# Mutating an antibody Fv against a Thioalkalivibrio acyl carrier protein

The serine of an Asp-Ser-Met motif, where acyl carrier proteins typically bear their phosphopantetheine arm, marks this binding site. The target is the acyl carrier protein of an unclassified Thioalkalivibrio, and the binder is an antibody Fv. All structures and binding effects here are inferred by computation, not observed.

Target: MSLQQDVLDMLEAELELGGRTRGFDADTRLMGDVPELDSMAVAYVVAAMEDRFDIRIEHDEVCAELFATVGSLVAFVEAKQAENR

Starting design: VH: EVQLVESGGGVVQPGRSLRLSCAASGFTGRVIGEHWVRQAPGKGLEWVAVIISAGGPTYYADSVKGRFTISRDNSKSTLYLQMNNLRAEDTAVYYCARQDYPKGQRSSRQRFFIPYWGQGTLVTVSS VL: QSVLTQPPSVSAAPGQKVTISCSGSSSNIGSYRVSWYQQLPGTAPKLLIYDNSKRPSGIPDRFSGSKSGTSATLGITGLQTGDEADYYCGTRDSSDGTAVFGGGTKLTVL

This is the structural model for those sequences.
Amino acid sequence: MSLQQDVLDMLEAELELGGRTRGFDADTRLMGDVPELDSMAVAYVVAAMEDRFDIRIEHDEVCAELFATVGSLVAFVEAKQAENR
Amino acid sequence: EVQLVESGGGVVQPGRSLRLSCAASGFTGRVIGEHWVRQAPGKGLEWVAVIISAGGPTYYADSVKGRFTISRDNSKSTLYLQMNNLRAEDTAVYYCARQDYPKGQRSSRQRFFIPYWGQGTLVTVSS
Amino acid sequence: QSVLTQPPSVSAAPGQKVTISCSGSSSNIGSYRVSWYQQLPGTAPKLLIYDNSKRPSGIPDRFSGSKSGTSATLGITGLQTGDEADYYCGTRDSSDGTAVFGGGTKLTVL
């Protein structure tokens, strides 16, 4: 399973998207384009990222750039996992 | 054991200010949101405000917008409610309340429940 | 007034069953899952039901919940005198960050 697919599975579960992530790819825009991703949902997604990927996300890292696209989320997780090594 | 302890309640005159604190201890879960919920004497629960953990956005009930400010100090694990321009209708017991990420369960933004509540602190606004 | 409507009071004898209704709208109960809270006299609220119908650990199965459309129901069977309390429904509103509660229902066990 690719990291991108793992991120998509997380988004599907946390936002209850009903299978819509099948059409998502790295360029899919998130913040502003996925209405399910409101402020409460961002908190659930951040907590899920920490739990599923065993990473730590600081307050100041939660920003519009992080949630711009699927690709930006994947790149962030990848960078955080590299820091743990 | 997990614990939320409110403090800072008291008797104040209308137009004055008061700051409530809520100290959190013993929690190991990831916080989603921290709330203030109040209950006027003999009345029901009224949601007041929330600070959401991711990015820290805040939301308020219409009855307190512009007068109350929710904030937190992460280094002290303490939630605050600054209450300005207090009115008689603000008289209530103020509870702090906490939502954690439900580890090991399906999560969804459609969910709302508050498993953790403090004991409350009484604010009385009178002349 | 409260956004969610509950009957002000209900009563029944020990061993009997009651239901407590909670009426809302498409912007709250129609869109989001409902939780229920028990408040015993002089105490803080305690989570009783979450996700419409699930019980936290330690809550006996004689407490039940359901949701249909824009309404939710708390059911209590095998009533005991220790069940005398105020009961509140709560949920999200479609406004980001906003939560709403019912006005509360006082249960008396006669």

Residues are numbered sequentially along each chain. The site is largely helical, with nonpolar side chains bordered by acidic ones. Each mutant is built on and compared with the current lead, initially the starting design.

## 1. Heavy-chain Tyr101→Asp and Arg111→Tyr

In CDR-H3, Tyr101 hydrogen-bonds to target Glu14 and lies against Tyr44, Ala47 and Ala48, while Arg111 grazes Tyr44. With both mutations in place, the binder is predicted to bind far worse. No reliable pose emerges. Replacing a ring with a carboxylate beside Glu14 may add repulsion and remove packing, though either mutation could be responsible.

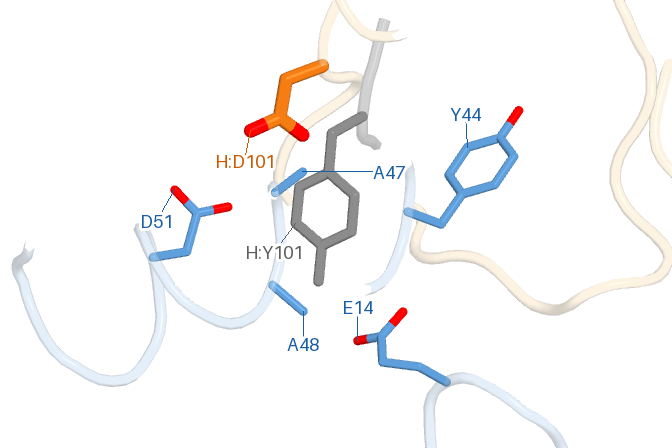
Heavy-chain Tyr101→Asp near target Glu14, Tyr44, Ala47 and Ala48, with the old side chain gray, the new one orange and target residues blue. The close-ups each come from a single predicted structure, whose polar contacts are dashed; the text follows the consensus of the predictions, so the two can differ.

## 2. Heavy-chain Gly55→Thr and light-chain Arg92→Tyr

Gly55 in CDR-H2 brushes target His59 and Val62. Arg92 in CDR-L3 forms a salt bridge with target Asp38 and rests on Met40. The pair pushes predicted binding sharply downward. Thr55 meets target Val46 and Val62, and Tyr92 keeps Met40, but the salt bridge disappears, a plausible cost.

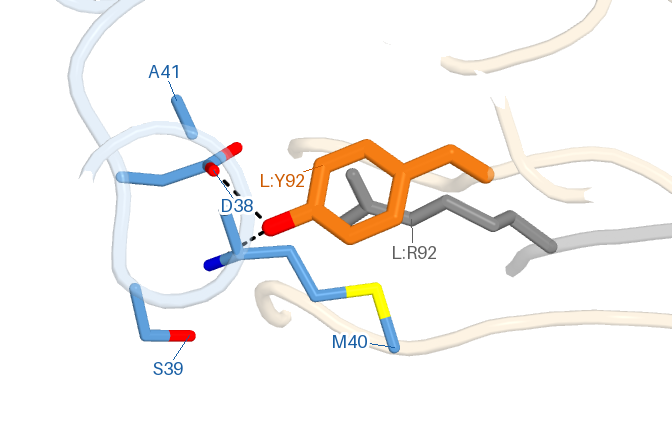
Light-chain Arg92→Tyr beside target Asp38 and Met40.

## 3. Heavy-chain Tyr101→Phe and Ser107→Asn

Tyr101 offers its hydroxyl to target Glu14, and Ser107, also in CDR-H3, skims target Ala13, Glu14 and Tyr44. Following these mutations, the modelled complex is less stable. Phe101 retains the helix packing and reaches target Asp51 but cannot hydrogen-bond to Glu14. Asn107 remains peripheral, so the missing hydroxyl is the likelier cause.

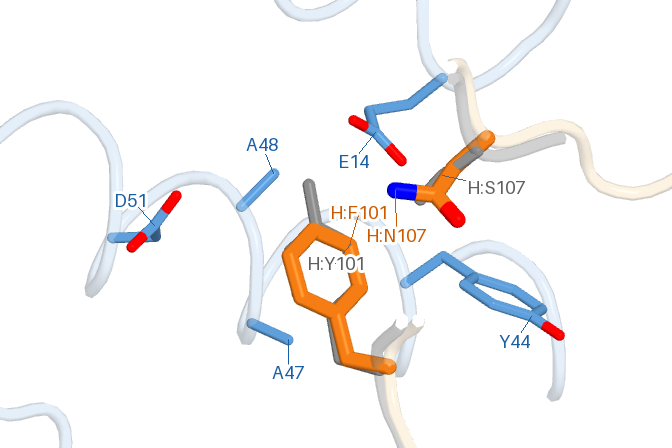
Heavy-chain Tyr101→Phe and Ser107→Asn, with target Glu14, Tyr44, Ala47 and Ala48.

## 4. Heavy-chain Ser107→Gly and Phe113→Ala

Ser107 has only glancing contacts, and Phe113 has no lasting contact with the target. This mutant's computed affinity improves, and it becomes the current lead. The Gly107 backbone hydrogen-bonds to target Glu14, perhaps because glycine lets the loop turn more freely, while heavy-chain Arg109 loses its salt bridge to target Asp38. Ala113 stays off the target, although it could act through loop shape.

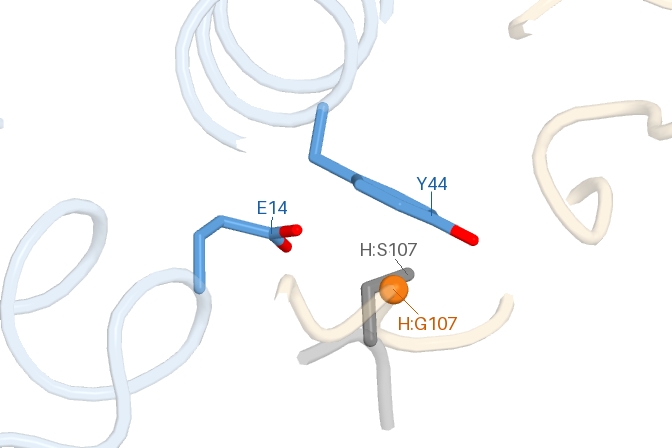
Heavy-chain Ser107→Gly near target Glu14 and Tyr44.

## 5. Heavy-chain Gly55→Asp and light-chain Arg92→Pro

Gly55 lies at the edge of target His59 and Val62, and Arg92 engages target Asp38 and Met40. With these mutations in place, predicted binding is much weaker. Asp55 pairs with target Arg56 and heavy-chain Arg109 regains Asp38, but Pro92 loses touch and heavy-chain Ala54 leaves target Val42, Ala43 and Val46. The new charge pairs apparently cannot repay those losses.

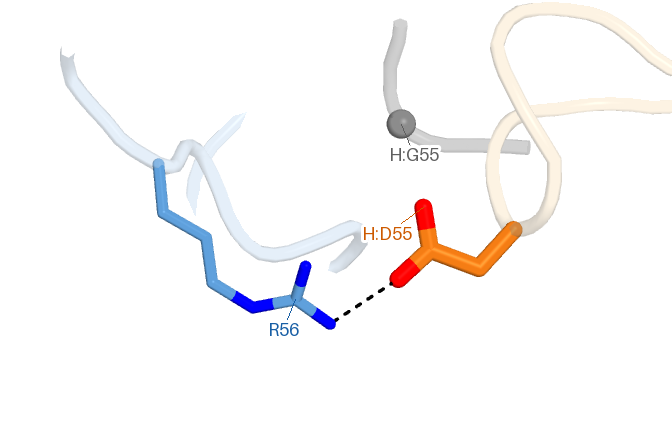
Heavy-chain Gly55→Asp and target Arg56, with the old binder laid onto the new pose.

## 6. Heavy-chain Gly55→Leu and Gly56→Asp

Of these CDR-H2 glycines, Gly55 just reaches the target and Gly56 makes no steady contact. The mutations move predicted binding upward and are carried forward. Leu55 covers target Val62 and Cys63, and Asp56 hydrogen-bonds to target His59. Heavy-chain Arg30 trades its salt bridge with target Asp51 for a hydrogen bond to the Ile57 backbone. Both new side chains suit their partners, so both may contribute.

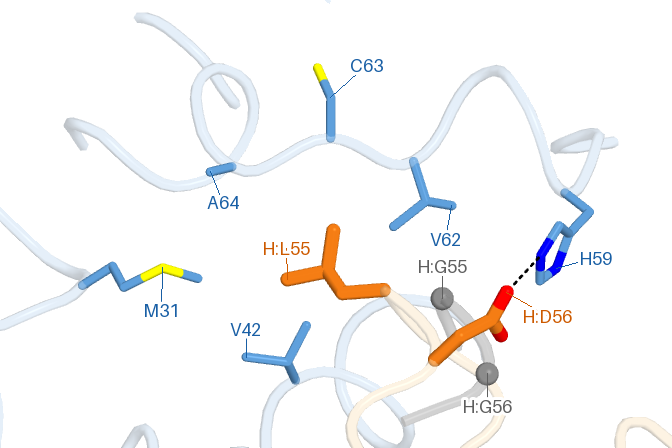
Heavy-chain Gly55→Leu and Gly56→Asp beside target His59, Val62 and Cys63.

## 7. Heavy-chain Leu55→Val and light-chain Gly97→Val

Leu55 spans target Val62 and Cys63, while Gly97 in CDR-L3 grazes target Met40. After the mutations, the complex is predicted to be less stable. Val97 gains packing against Met40, but Val55 holds only Val62, and neighbouring CDR-H2 contacts loosen. Valine may be too short here, though crowding by Val97 is not excluded.

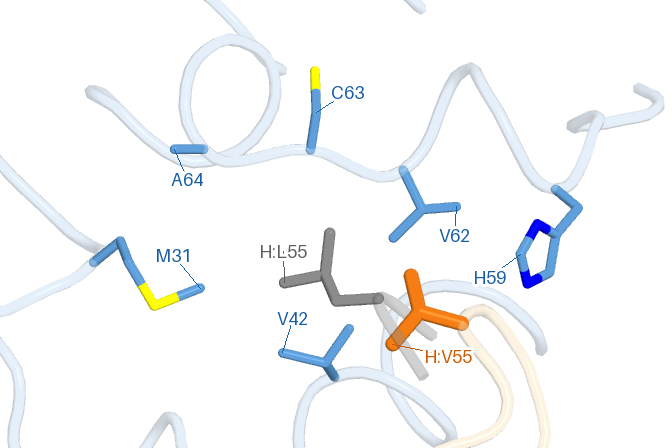
Heavy-chain Leu55→Val near target Val62 and Cys63.

## 8. Heavy-chain Ser53→Gly and Tyr59→Asn

In CDR-H2, Ser53 skims target Ala43 and His59, and Tyr59 packs against and hydrogen-bonds to target Ser39. Computed affinity is on par with the current lead, which is retained. Asn59 does not engage Ser39, and hydrogen bonds to target Tyr44 lapse. Gains elsewhere, including heavy-chain Leu55 against target Val42, may compensate.

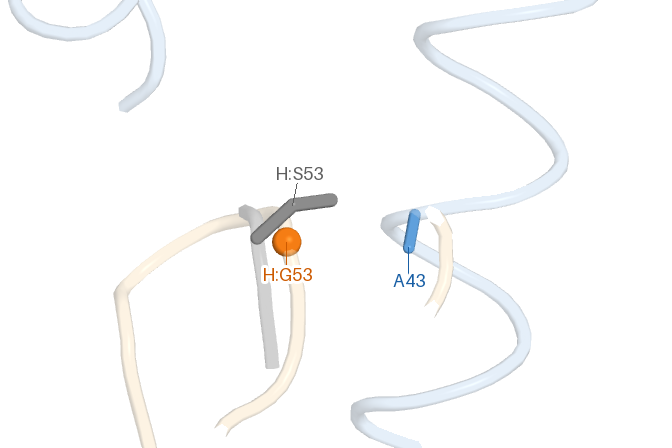
Heavy-chain Ser53→Gly beside target Ala43.

## 9. Heavy-chain Ala54→Val and Gln110→Arg

Ala54 in CDR-H2 sits on target Val42 and Ala43, and Gln110 in CDR-H3 hydrogen-bonds to target Glu16. With both mutations, the binder is expected to bind better, and this mutant becomes the current lead. Val54 extends the packing to target Val46 and Val62, while Arg110 forms a salt bridge with Glu16. Fuller nonpolar contact and charge pairing are both plausible sources of the gain.

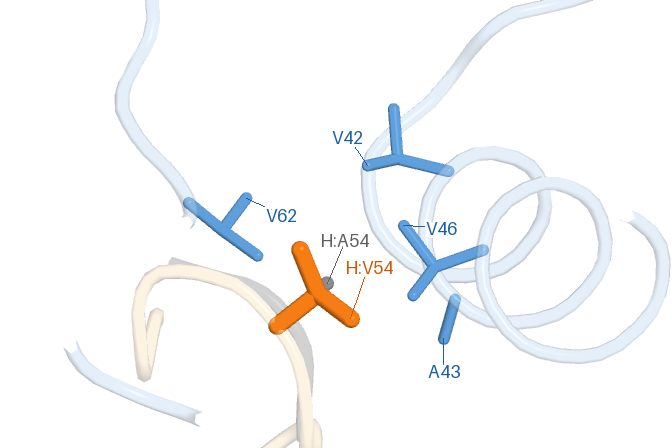
Heavy-chain Ala54→Val among target Val42, Ala43, Val46 and Val62.

## 10. Heavy-chain Arg106→Lys and light-chain Arg92→Lys

Arg106 in CDR-H3 lies against the like-charged target Arg52, and Arg92 contacts target Asp38 and Met40. The pair leaves predicted binding about level, and neither mutation is adopted. Lys106 largely withdraws from Arg52. Lys92 preserves both the salt bridge and the packing, suggesting that a long, positive side chain is what counts there.

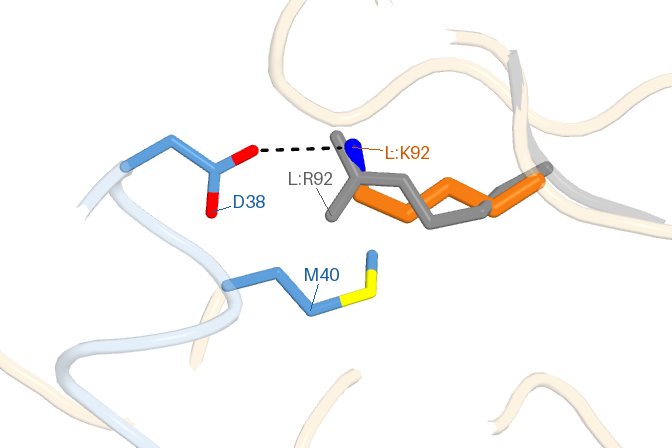
Light-chain Arg92→Lys with target Asp38 and Met40.

## 11. Heavy-chain Ser53→Gly and Leu55→Met

Ser53 is marginal to the interface, whereas Leu55 rests on target Val62 and Cys63. Following the mutations, the modelled complex is about equally stable, so the current lead stands. Gly53 stays marginal and Met55 covers the same residues as leucine, consistent with a preference for nonpolar reach over one exact shape.

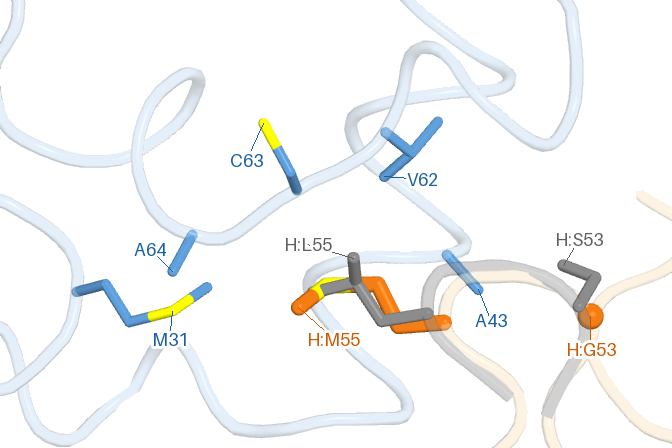
Heavy-chain Leu55→Met and Ser53→Gly near target Ala43, Val62 and Cys63.

## 12. Light-chain Arg33→Glu and Arg92→Ile

Arg33 in CDR-L1 forms a salt bridge with target Glu16, as Arg92 does with target Asp38. The mutant's computed affinity declines relative to the current lead. Glu33 puts a negative charge beside Glu16, and Ile92 makes no sustained contact. Poorer charge matching probably explains the decline, though the share of each mutation is unknown.

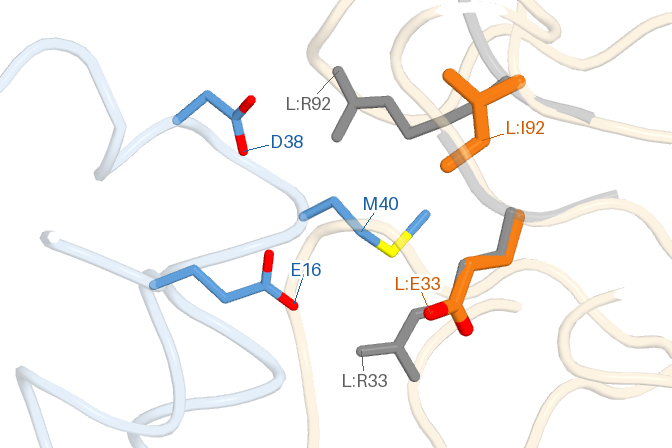
Light-chain Arg33→Glu and Arg92→Ile, with target Glu16, Asp38 and Met40.

## 13. Heavy-chain Ile52→Leu and Tyr59→Ile

Ile52 in CDR-H2 lies over target Ser39 and Met40, and Tyr59 hydrogen-bonds to Ser39. With these mutations in place, the binder is predicted to bind worse. Leu52 keeps the same partners, while Ile59 loses Ser39. Because the Asn59 mutant also lost that contact and stayed level, the contacts alone do not explain this result.

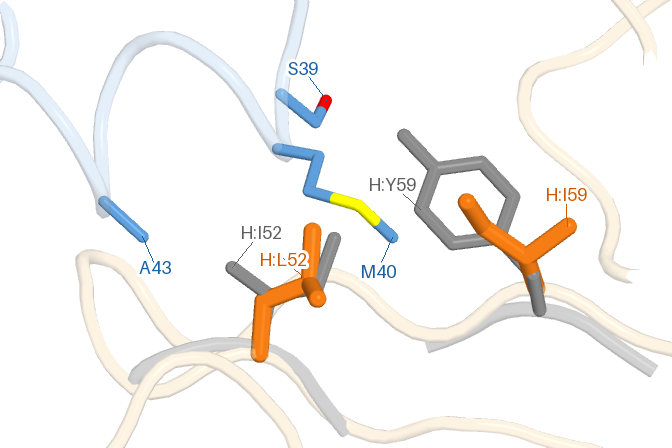
Heavy-chain Ile52→Leu and Tyr59→Ile beside target Ser39 and Met40.

## 14. Heavy-chain Leu55→Gly and Arg110→Gln

These mutations restore starting residues where Leu55 covers target Val62 and Cys63 and Arg110 pairs with target Glu16. They push predicted binding downward. Gly55 leaves the patch bare, heavy-chain Asp56 loses target His59, and Gln110 touches Glu16 without a salt bridge. Either reversion could account for the decline.

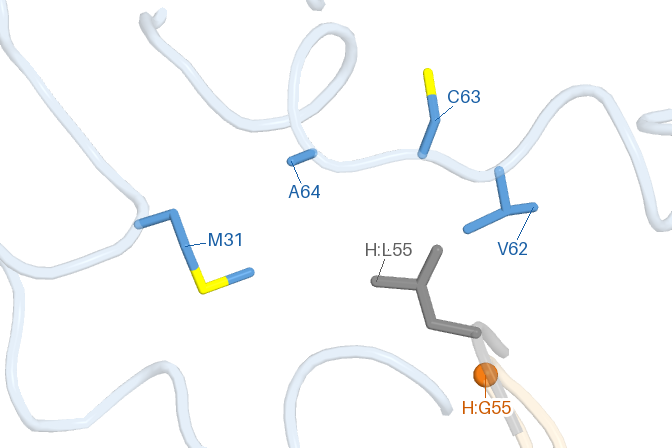
Heavy-chain Leu55→Gly near target Val62 and Cys63.

## 15. Heavy-chain Arg30→Gly and Leu55→Pro

Arg30 in CDR-H1 rests on target Ala47 and forms a salt bridge with Glu50, close to the like-charged Arg56. Leu55 contacts target Val62 and Cys63. Following the mutations, the modelled complex is less stable. Gly30 no longer engages the target, and Pro55 only skims target His59 and Val62. The lost salt bridge and packing likely outweigh any relief of repulsion.

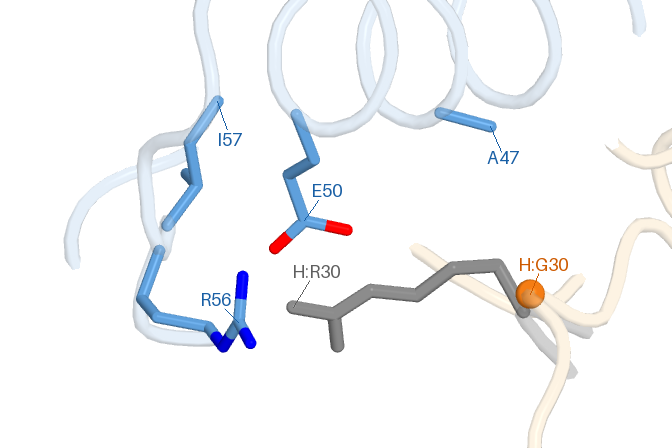
Heavy-chain Arg30→Gly with target Ala47, Glu50 and Arg56.

## The resulting design

The best design is mutant 9, which carries heavy-chain Ala54→Val, Gly55→Leu, Gly56→Asp, Ser107→Gly, Gln110→Arg and Phe113→Ala. It is predicted to bind far better than the starting design, with a confidently modelled interface.

Final design: VH: EVQLVESGGGVVQPGRSLRLSCAASGFTGRVIGEHWVRQAPGKGLEWVAVIISVLDPTYYADSVKGRFTISRDNSKSTLYLQMNNLRAEDTAVYYCARQDYPKGQRGSRRRFAIPYWGQGTLVTVSS VL: QSVLTQPPSVSAAPGQKVTISCSGSSSNIGSYRVSWYQQLPGTAPKLLIYDNSKRPSGIPDRFSGSKSGTSATLGITGLQTGDEADYYCGTRDSSDGTAVFGGGTKLTVL

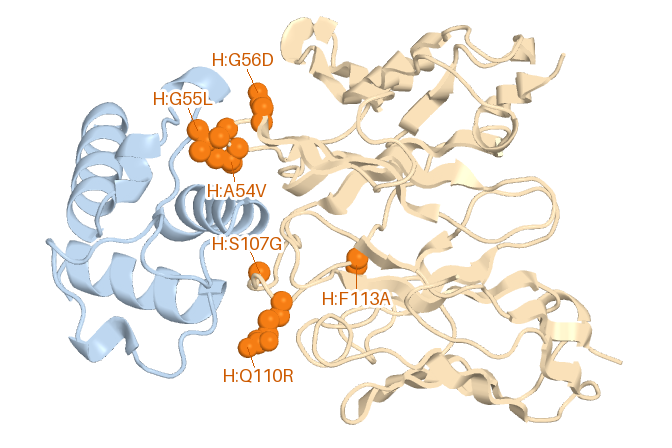
The final complex, with the target pale blue, the binder pale orange and side chains that differ from the start as orange spheres.

## What this target wants from a binder

Since mutations came in pairs, preferences at single positions are inferences. The predictions favor positive side chains facing the target's acidic residues: arginine or lysine at light-chain 92 for Asp38, arginines at light-chain 33 and heavy-chain 110 for Glu16, and arginine at heavy-chain 30 for Glu50.

They also favor nonpolar cover of target Val42, Val46, Val62 and Cys63, supplied by valine at heavy-chain 54 and leucine or methionine at 55, with aspartate at 56 for target His59. Tyrosine at heavy-chain 101 combines packing on target Tyr44, Ala47 and Ala48 with a hydrogen bond to Glu14, which the backbone of a glycine at heavy-chain 107 also engages.

The predictions argue against carboxylates beside target Glu14 or Glu16, uncharged residues at light-chain 92, loss of the heavy-chain Tyr101 hydroxyl, and short or charged residues at heavy-chain 55.